Substitutions in an antibody Fv against Arabidopsis MKP1

The target, protein-tyrosine-phosphatase MKP1: ECSKVADHIYVGGDAVAKDKSILKNNGITHILNCVGFICPEYFKSDFCYRSLWLQDSPSEDITSILYDVFDYFEDVREQSGRIFVHCCQGVSRSTSLVIAYLMWREGQSFDDAFQYVKSARGIADPNMGFACQLLQCQKRVHA

The starting Fv: VH: EVQLVESGGGLVQPGRSLRLSCTASGFTFSRAWMDWVRQAPGKGLEWVAEIRSSKESYATYYAESVKGRFTISRDDSKSIVYLQMNSLRTEDTALYYCARYFYNEWYMDVWGKGTTVTVSS VL: DIQMTQSPSSVSASVGDRVTITCRASQSVSSYLNWYQQKPGKAPKLLIYYASNLQSGVPSRFSGSGSGTDFTLTISSLQPEDFASYFCQQGYSTPLTFGGGTKVEME

Predicted starting complex, target first:
């Protein structure tokens, strides 16, 4: 399922990532592939891709890439584009990046951003390591 | 004003090469995606090639009819996009347009007036 | 590749006439259908995008409609500057493809 989790941000899994009609029907222009080592860029000439190499592991460091991801989300928003962010299931990796963005962009606490994303995508469930990392960086992204 | 000016067209024999240039002005060229579209005499428009910006690592895409023979490239410091056409065939005869691609809505919003390529023995 | 079939190939009309041009895609393109105007010796100019949205500066006598496979461009009251060729283009899937064009000529 393709979930709209912010004004210009959509989240889903690999099943959506490989379905051009779903992506086009949602007006997707950009794709952030969180799992470049597993999922290919299925429609390279139709969309603008950026790939990351994130494991769904509590030990995976997502904080080091957050400002690059925020810059990309902002670039898409400024161009009036729509970005689809995906991992395998659209549960942990992709949703964690969107939660972090809402914390930074809207000044939301981790809990408020998580609840906002979860209300739009009920299966959203960052792994414990990602959740801890976002809680720990909350003060920094709110600076 | 936003402007695209193509050059480099001419008469060439089959099997030969030609390089087209498109000079852009009036917009931030380095962030734009640029395309070549051609129009054979009395025929419709055919998309030829596309090159994206540095944010997309200058990714290139080609129509099957030209893949392996044509190469699109760009020089952001000069605001120029190029089309290197090798192993030309008579069916490549056309008016070649440079266009700015608006990828958010999938259309070409700015076109040049074109440069003519004639491939004939 | 998505084939775009445009009809008629030409139409003779007088100033003030209503002109209708159709475009058919070989498979659904949703609403990702654009229309261009091309006058002799000039570059194409975007008129309509996403099936029905007028580009800035395009007169309201131009309108577009349709979705899926069947699309229509209408000029409600033809003006002297509207004698030109018109092309549709699908933006749904690469490679982007164009219709064969319709020439609107003075009767």
């Amino acid at each position: 399922e393709c979930s709209k989790v912010a004004d210009h941000i959509y989240v889903g899994g690999d099943a959506v990532a490989k379905d051009k009609s779903i992506l086009k029907n949602n007006g997707i222009t950009h794709i952030l592939n969180c799992v470049g080592f597993i999922c290919p860029e299925y429609f390279k000439s139709d969309f603008c891709y950026r790939s990351l190499w994130l494991q769904d592991s509590p030990s995976e460091d997502i904080t080091s890439i957050l400002y690059d991801v925020f810059d990309y989300f902002e670039d898409v928003r400024e161009q009036s584009g729509r970005i689809f962010v995906h991992c395998c299931q659209g549960v942990s990796r992709s949703t964690s990046l969107v939660i972090a963005y809402l914390m930074w962009r809207e000044g939301q606490s981790f809990d408020d951003a998580f609840q906002y994303v979860k209300s739009a995508r009920g299966i959203a469930d960052p792994n414990m390591g990602f959740a801890c990392q976002l809680l720990q960086c909350q003060k920094r992204v709110h600076a | 004003e936003v402007q695209l000016v193509e050059s480099g067209g001419g008469l060439v024999q089959p099997g030969r090469s030609l390089r087209l240039s498109c000079t852009a002005s009036g917009f931030t060229f380095s962030r734009a995606w640029m395309d070549w579209v051609r129009q054979a005499p009395g025929k419709g428009l055919e998309w030829v090639a596309e090159i994206r910006s540095s944010k997309e690592s200058y990714a290139t895409y080609y129509a099957e009819s030209v893949k392996g023979r044509f190469t699109i490239s760009r020089d952001d410091s000069k605001s120029i996009v190029y089309l290197q056409m090798n192993s030309l065939r008579t069916e490549d005869t056309a008016l070649y347009y440079c266009a700015r691609y608006f990828y958010n809505e999938w259309y070409m919003d700015v076109w040049g007036k074109g440069t003519t390529v004639t491939v004939s023995s | 590749d998505i084939q775009m079939t445009q009809s008629p190939s030409s139409v003779s009309a007088s100033v003030g006439d209503r002109v209708t041009i159709t475009c058919r895609a070989s498979q659904s393109v949703s609403s990702y259908l654009n229309w261009y105007q091309q006058k002799p010796g000039k570059a194409p100019k975007l008129l309509i995008y996403y099936a029905s949205n007028l580009q800035s500066g395009v007169p309201s006598r131009f309108s577009g409609s349709g979705s899926g496979t069947d699309f229509t461009l209408t000029i409600s009251s033809l003006q002297p500057e509207d004698f030109a060729s018109y092309f549709c283009q699908q933006g749904y899937s690469t490679p982007l493809t164009f219709g064969g064009g319709t020439k609107v000529e003075m009767e």

Numbering is sequential along each chain. Binder residues are marked VH or VL, and all others are MKP1's. VL faces helical residues Lys20 to Asn25, both chains meet the stretch from Lys44 to Cys48, and VH reaches on to Thr29, His30, Asp75 and Gln79. Every structure and outcome here is computed, not measured.

Round 1 changes VH lysine 55 to tryptophan, VL serine 30 to histidine and VL threonine 94 to tyrosine. The lysine forms a salt bridge with Asp75, the serine grazes Asn25, and the threonine hydrogen-bonds to Ser45 and Asp46. Predicted affinity falls sharply, and no reliable pose emerges. Bulky rings may fit these polar spots poorly. The starting design remains the parent, the best so far.

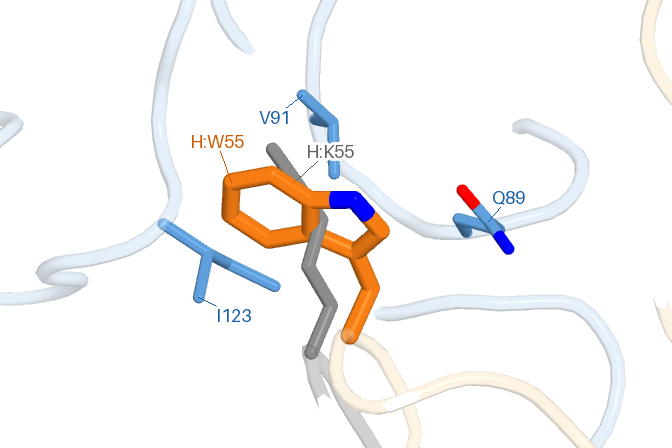
VH lysine 55 to tryptophan, old binder overlaid on the new pose, with the old side chain gray, the new orange, and target Gln89, Val91 and Ile123 blue. Dashes in these pictures mark polar contacts in a single prediction; the text follows the consensus of the predictions, so the two can differ.

Round 2 changes VH arginine 31 to tyrosine, alanine 32 to serine, serine 53 to asparagine and tyrosine 101 to leucine. Only the arginine has a steady contact, a salt bridge to Asp75. Predicted affinity rises, and all four enter the parent. None of the new residues holds the target, while contacts elsewhere shift: VH Trp106 trades Lys24 and Thr29 for Asp46, and VL Tyr92 gains Lys20. The benefit may be indirect, through loop shape.

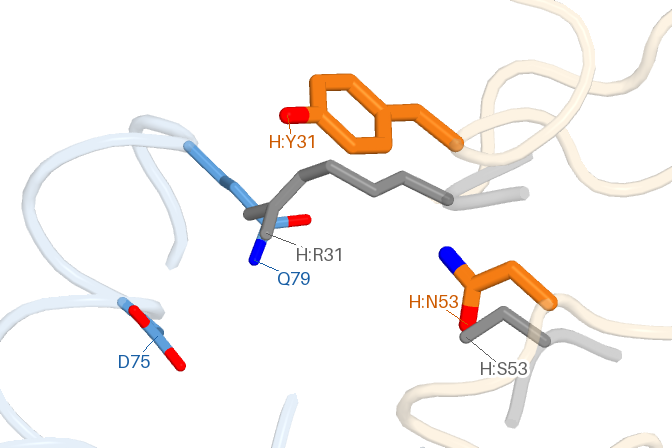
VH arginine 31 to tyrosine and serine 53 to asparagine, with target Asp75 and Gln79.

Round 3 takes VH tyrosine 31 to glycine, glutamate 56 to tyrosine and alanine 59 to tyrosine. The glutamate rests against Cys48; the others have no lasting contact. A steep fall in predicted affinity leaves the parent in place. The pose is too uncertain to show why.

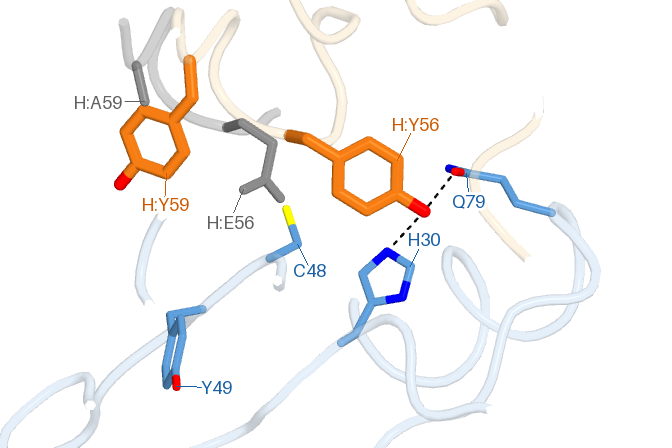
VH glutamate 56 and alanine 59, each to tyrosine, with target His30, Cys48, Tyr49 and Gln79.

Round 4 combines VH arginine 52 to phenylalanine, VH glutamate 56 to tyrosine and VL tyrosine 32 to glutamine. The arginine hydrogen-bonds to the Ser45 and Phe47 backbone, the glutamate touches Cys48, and the tyrosine lies against Lys24 and bonds to its backbone. Predicted affinity falls far, so the parent stays. No pose is dependable; one possible cause is that phenylalanine cannot donate arginine's hydrogen bonds.

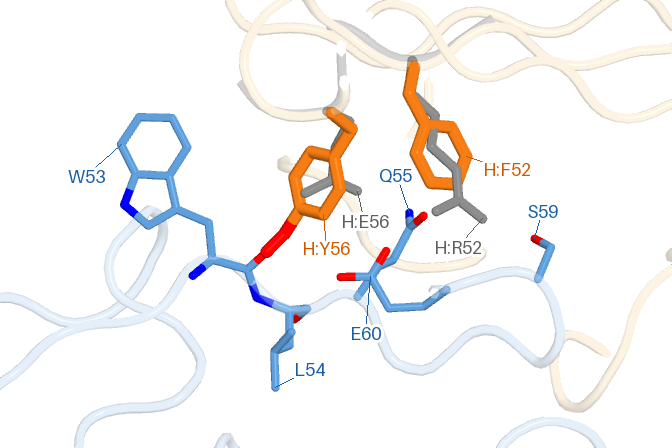
VH glutamate 56 to tyrosine and arginine 52 to phenylalanine, old binder overlaid on the new pose, with target Trp53, Leu54 and Gln55.

Round 5 tries VH asparagine 104 to histidine, VL tyrosine 32 to glutamate and VL serine 93 to tryptophan. The asparagine touches Thr29 and bonds to the Gln79 and Ser80 backbone, the tyrosine holds Lys24, and the serine bonds to Lys20. The set is dropped, as predicted affinity falls heavily. The pose is unsettled, perhaps because VL loses its grip on the two lysines.

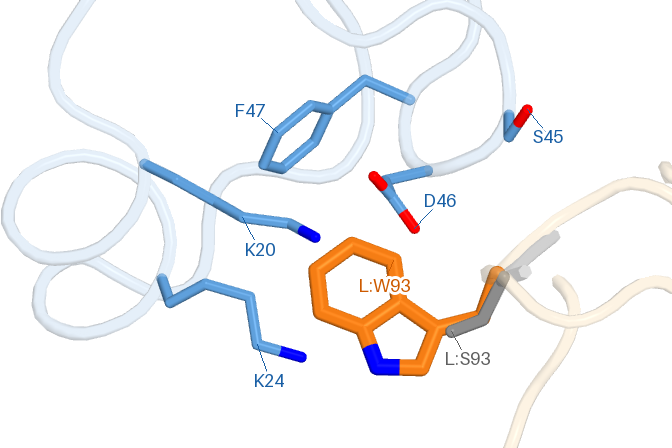
VL serine 93 to tryptophan, old binder overlaid on the new pose, with target Lys20, Lys24 and Asp46.

Round 6 changes VH tyrosine 31 to glycine, serine 54 to lysine and alanine 59 to tyrosine. None of the old residues touches MKP1 steadily. Predicted affinity rises sharply, giving a new parent. VH Tyr59 lies against Lys44 and hydrogen-bonds to it, a plausible gain, since tyrosine offers a ring for lysine's methylenes as well as a hydroxyl. Two of these substitutions also appear in round 3, which casts suspicion on VH Tyr56 there, although that design also lacks VH Lys54.

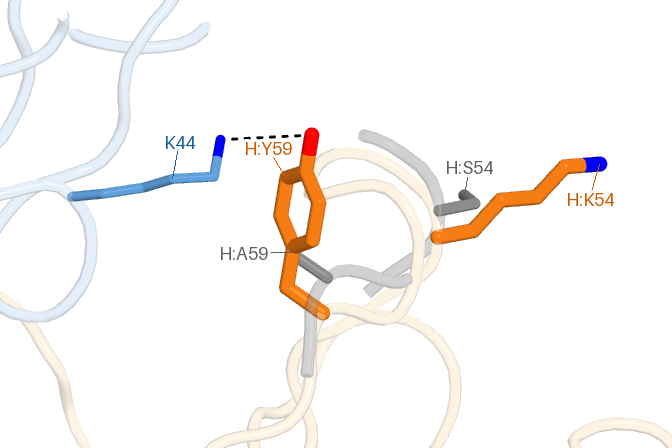
VH alanine 59 to tyrosine and serine 54 to lysine, with target Lys44.

Round 7 brings VH serine 57 to tyrosine, VH asparagine 104 to histidine and VL tyrosine 50 to aspartate. Only the asparagine has steady partners: Thr29, Gln79 and Ser80. Predicted affinity holds about level, and the parent is kept. VH His104 replaces the Ser80 hydrogen bond with packing, possibly an even trade; the other two engage nothing.

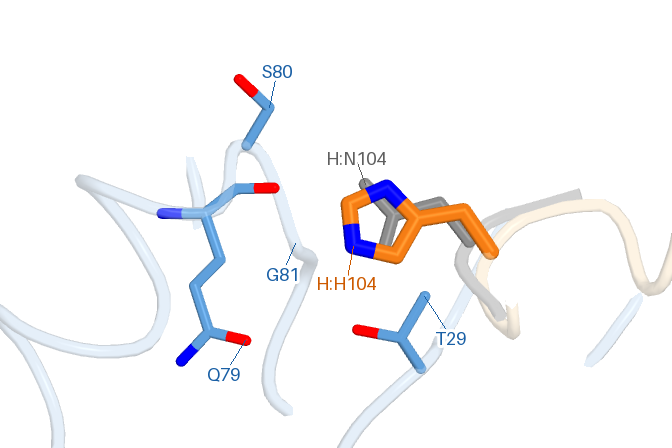
VH asparagine 104 to histidine, with target Thr29, Gln79, Ser80 and Gly81.

Round 8 pairs the same two VH substitutions with VL threonine 94 to tryptophan. The threonine sits against Ser45 and bonds to Asp46 through both side chain and backbone. Predicted affinity falls steeply, and nothing is kept. VH Tyr57 reaches Arg50, but the side-chain bond to Asp46 disappears, and VH Arg52 and VH Tyr59 each lose a contact with Lys44. Given round 7, the bulky tryptophan is the likely cause.

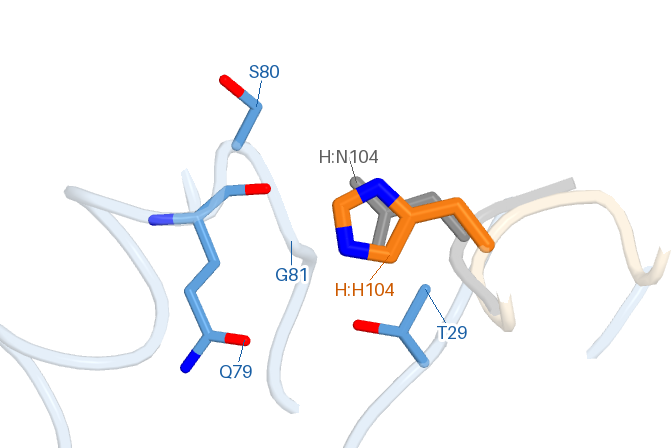
VH asparagine 104 to histidine in this variant, with target Thr29, Gln79 and Ser80.

Round 9 changes VH lysine 54 to serine and glutamate 105 to tyrosine, both without steady contacts. There is a large fall in predicted affinity, so the parent stands. Neither new residue engages MKP1, though VH Arg52 loses Lys44 and VH Tyr103 shifts off Cys48. Contacts at the substituted positions do not explain the result.

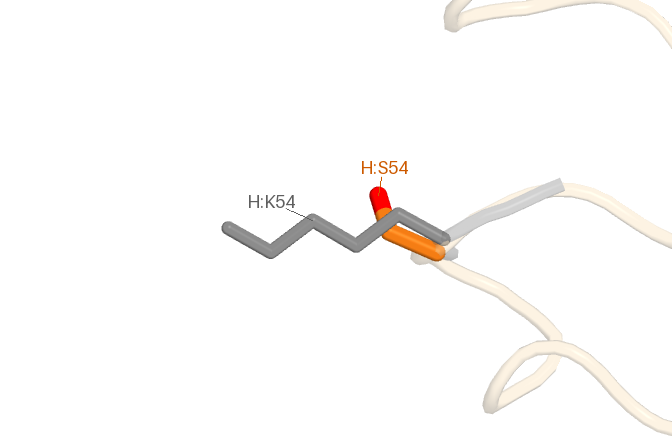
VH lysine 54 to serine, with no target residue near enough to draw.

Round 10 takes VH tryptophan 106 to asparagine, VL tyrosine 32 to valine and VL threonine 94 to asparagine. The tryptophan leans on Asp46, the tyrosine on Lys24, and the threonine holds Ser45 and Asp46. Predicted affinity falls greatly, and the set is discarded. No trustworthy pose remains, perhaps because two aromatic packing surfaces vanish together.

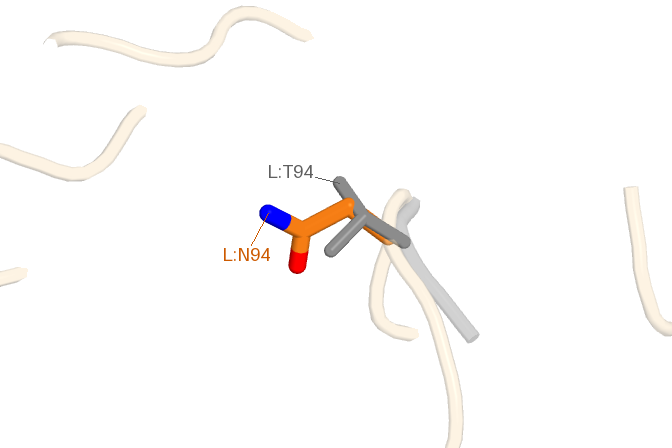
VL threonine 94 to asparagine, old binder overlaid on the new pose, with no target residue in drawing range.

Round 11 joins VH serine 57 to tyrosine and VH asparagine 104 to histidine with VL serine 31 to tyrosine. The asparagine meets Thr29, Gln79 and Ser80, while neither serine has a steady partner. Predicted affinity rises, and this becomes the parent. VH Tyr57 now hydrogen-bonds to Arg50, VH His104 sits as in round 7, and VL Tyr31 makes no lasting contact. The Arg50 bond may contribute, but no substitution is isolated.

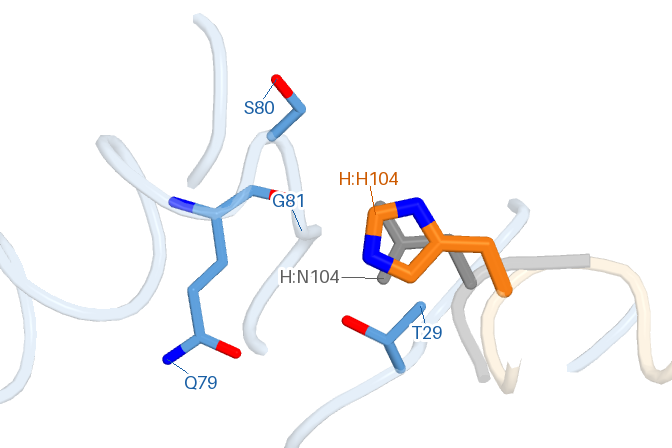
VH asparagine 104 to histidine, shown with target Thr29 and Gln79 to Gly81.

Round 12 changes VH tyrosine 61 to tryptophan, VH glutamate 64 to aspartate and VL tyrosine 31 to serine. Only VH Tyr61, a framework residue, engages MKP1, at Ser45 and the Lys44 backbone. Predicted affinity barely moves, and the parent stays. VH Trp61 lies against both residues, and its packing may offset the lost hydrogen bond. The Arg50 bond also goes, so neither it nor VL Tyr31 looks essential.

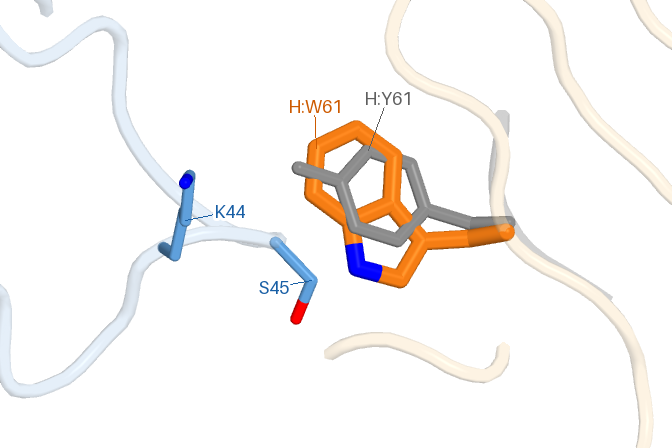
VH tyrosine 61 to tryptophan, with target Lys44 and Ser45.

Round 13 makes one substitution, VL tyrosine 92 to aspartate. The tyrosine lies against Lys20 and Lys24 and bonds to the Ser21 backbone. Predicted affinity falls sharply, with no credible pose, and the tyrosine is retained. These lysines appear to favor a ring along their hydrocarbon stems over a short, oppositely charged side chain.

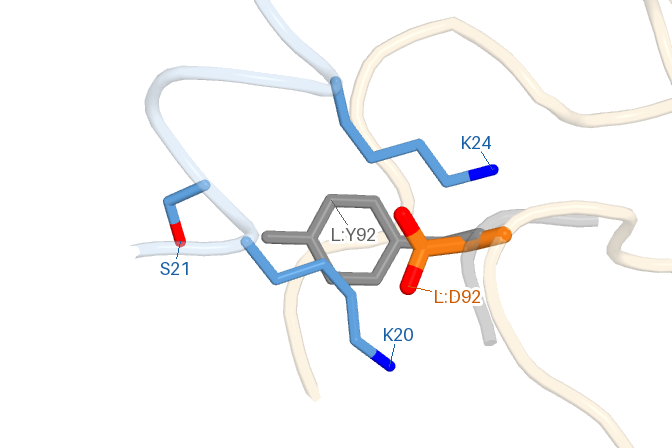
VL tyrosine 92 to aspartate, with target Lys20, Ser21 and Lys24.

Round 14 changes VH histidine 104 to threonine. The histidine touches Thr29 and Ser80 and bonds to the Gln79 backbone. Predicted affinity is essentially unchanged, and the parent stands. Threonine keeps only the Thr29 contact, suggesting that the others add little.

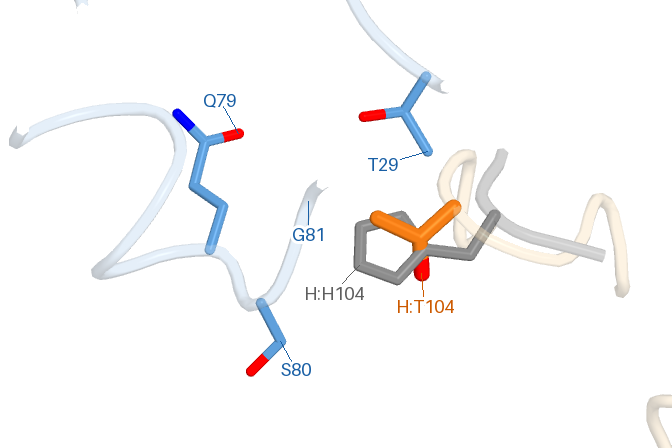
VH histidine 104 to threonine, with target Thr29, Gln79 and Ser80.

The best design comes from round 11, with a confidently modelled interface and predicted affinity far above the start: VH: EVQLVESGGGLVQPGRSLRLSCTASGFTFSGSWMDWVRQAPGKGLEWVAEIRNKKEYYYTYYAESVKGRFTISRDDSKSIVYLQMNSLRTEDTALYYCARLFYHEWYMDVWGKGTTVTVSS VL: DIQMTQSPSSVSASVGDRVTITCRASQSVSYYLNWYQQKPGKAPKLLIYYASNLQSGVPSRFSGSGSGTDFTLTISSLQPEDFASYFCQQGYSTPLTFGGGTKVEME

It carries Gly31, Ser32, Asn53, Lys54, Tyr57, Tyr59, Leu101 and His104 in VH, and Tyr31 in VL.

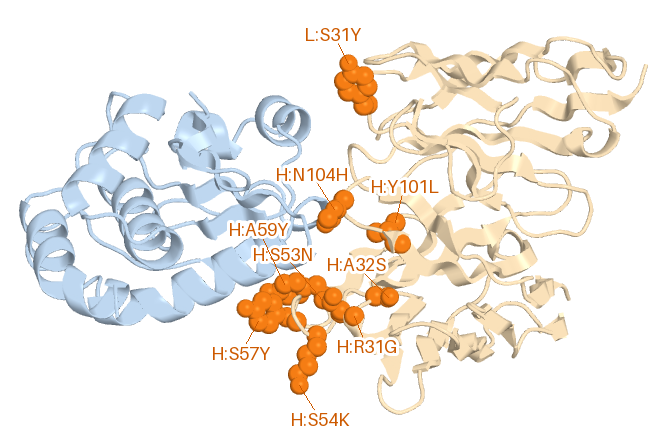
The final complex, target pale blue and binder pale orange, with side chains that differ from the start as orange spheres.

The predictions favor aromatic rings against MKP1's lysines: VL Tyr92 on Lys20 and Lys24, VL Tyr32 on Lys24, and VH Tyr59 on Lys44. Only the first is tested alone. From grouped substitutions, they also favor a small hydroxyl side chain at VL 94 for Ser45 and Asp46, arginine at VH 52 to bond to the nearby backbone, and keeping VH Lys54, VH Glu105 and VH Trp106. VH 104 appears to accept several polar side chains that reach Thr29, and VH 61 either tyrosine or tryptophan. The predictions disfavor aspartate at VL 92 and, less certainly, large rings at VL 94 or VH 56 and loss of the ring at VL 32.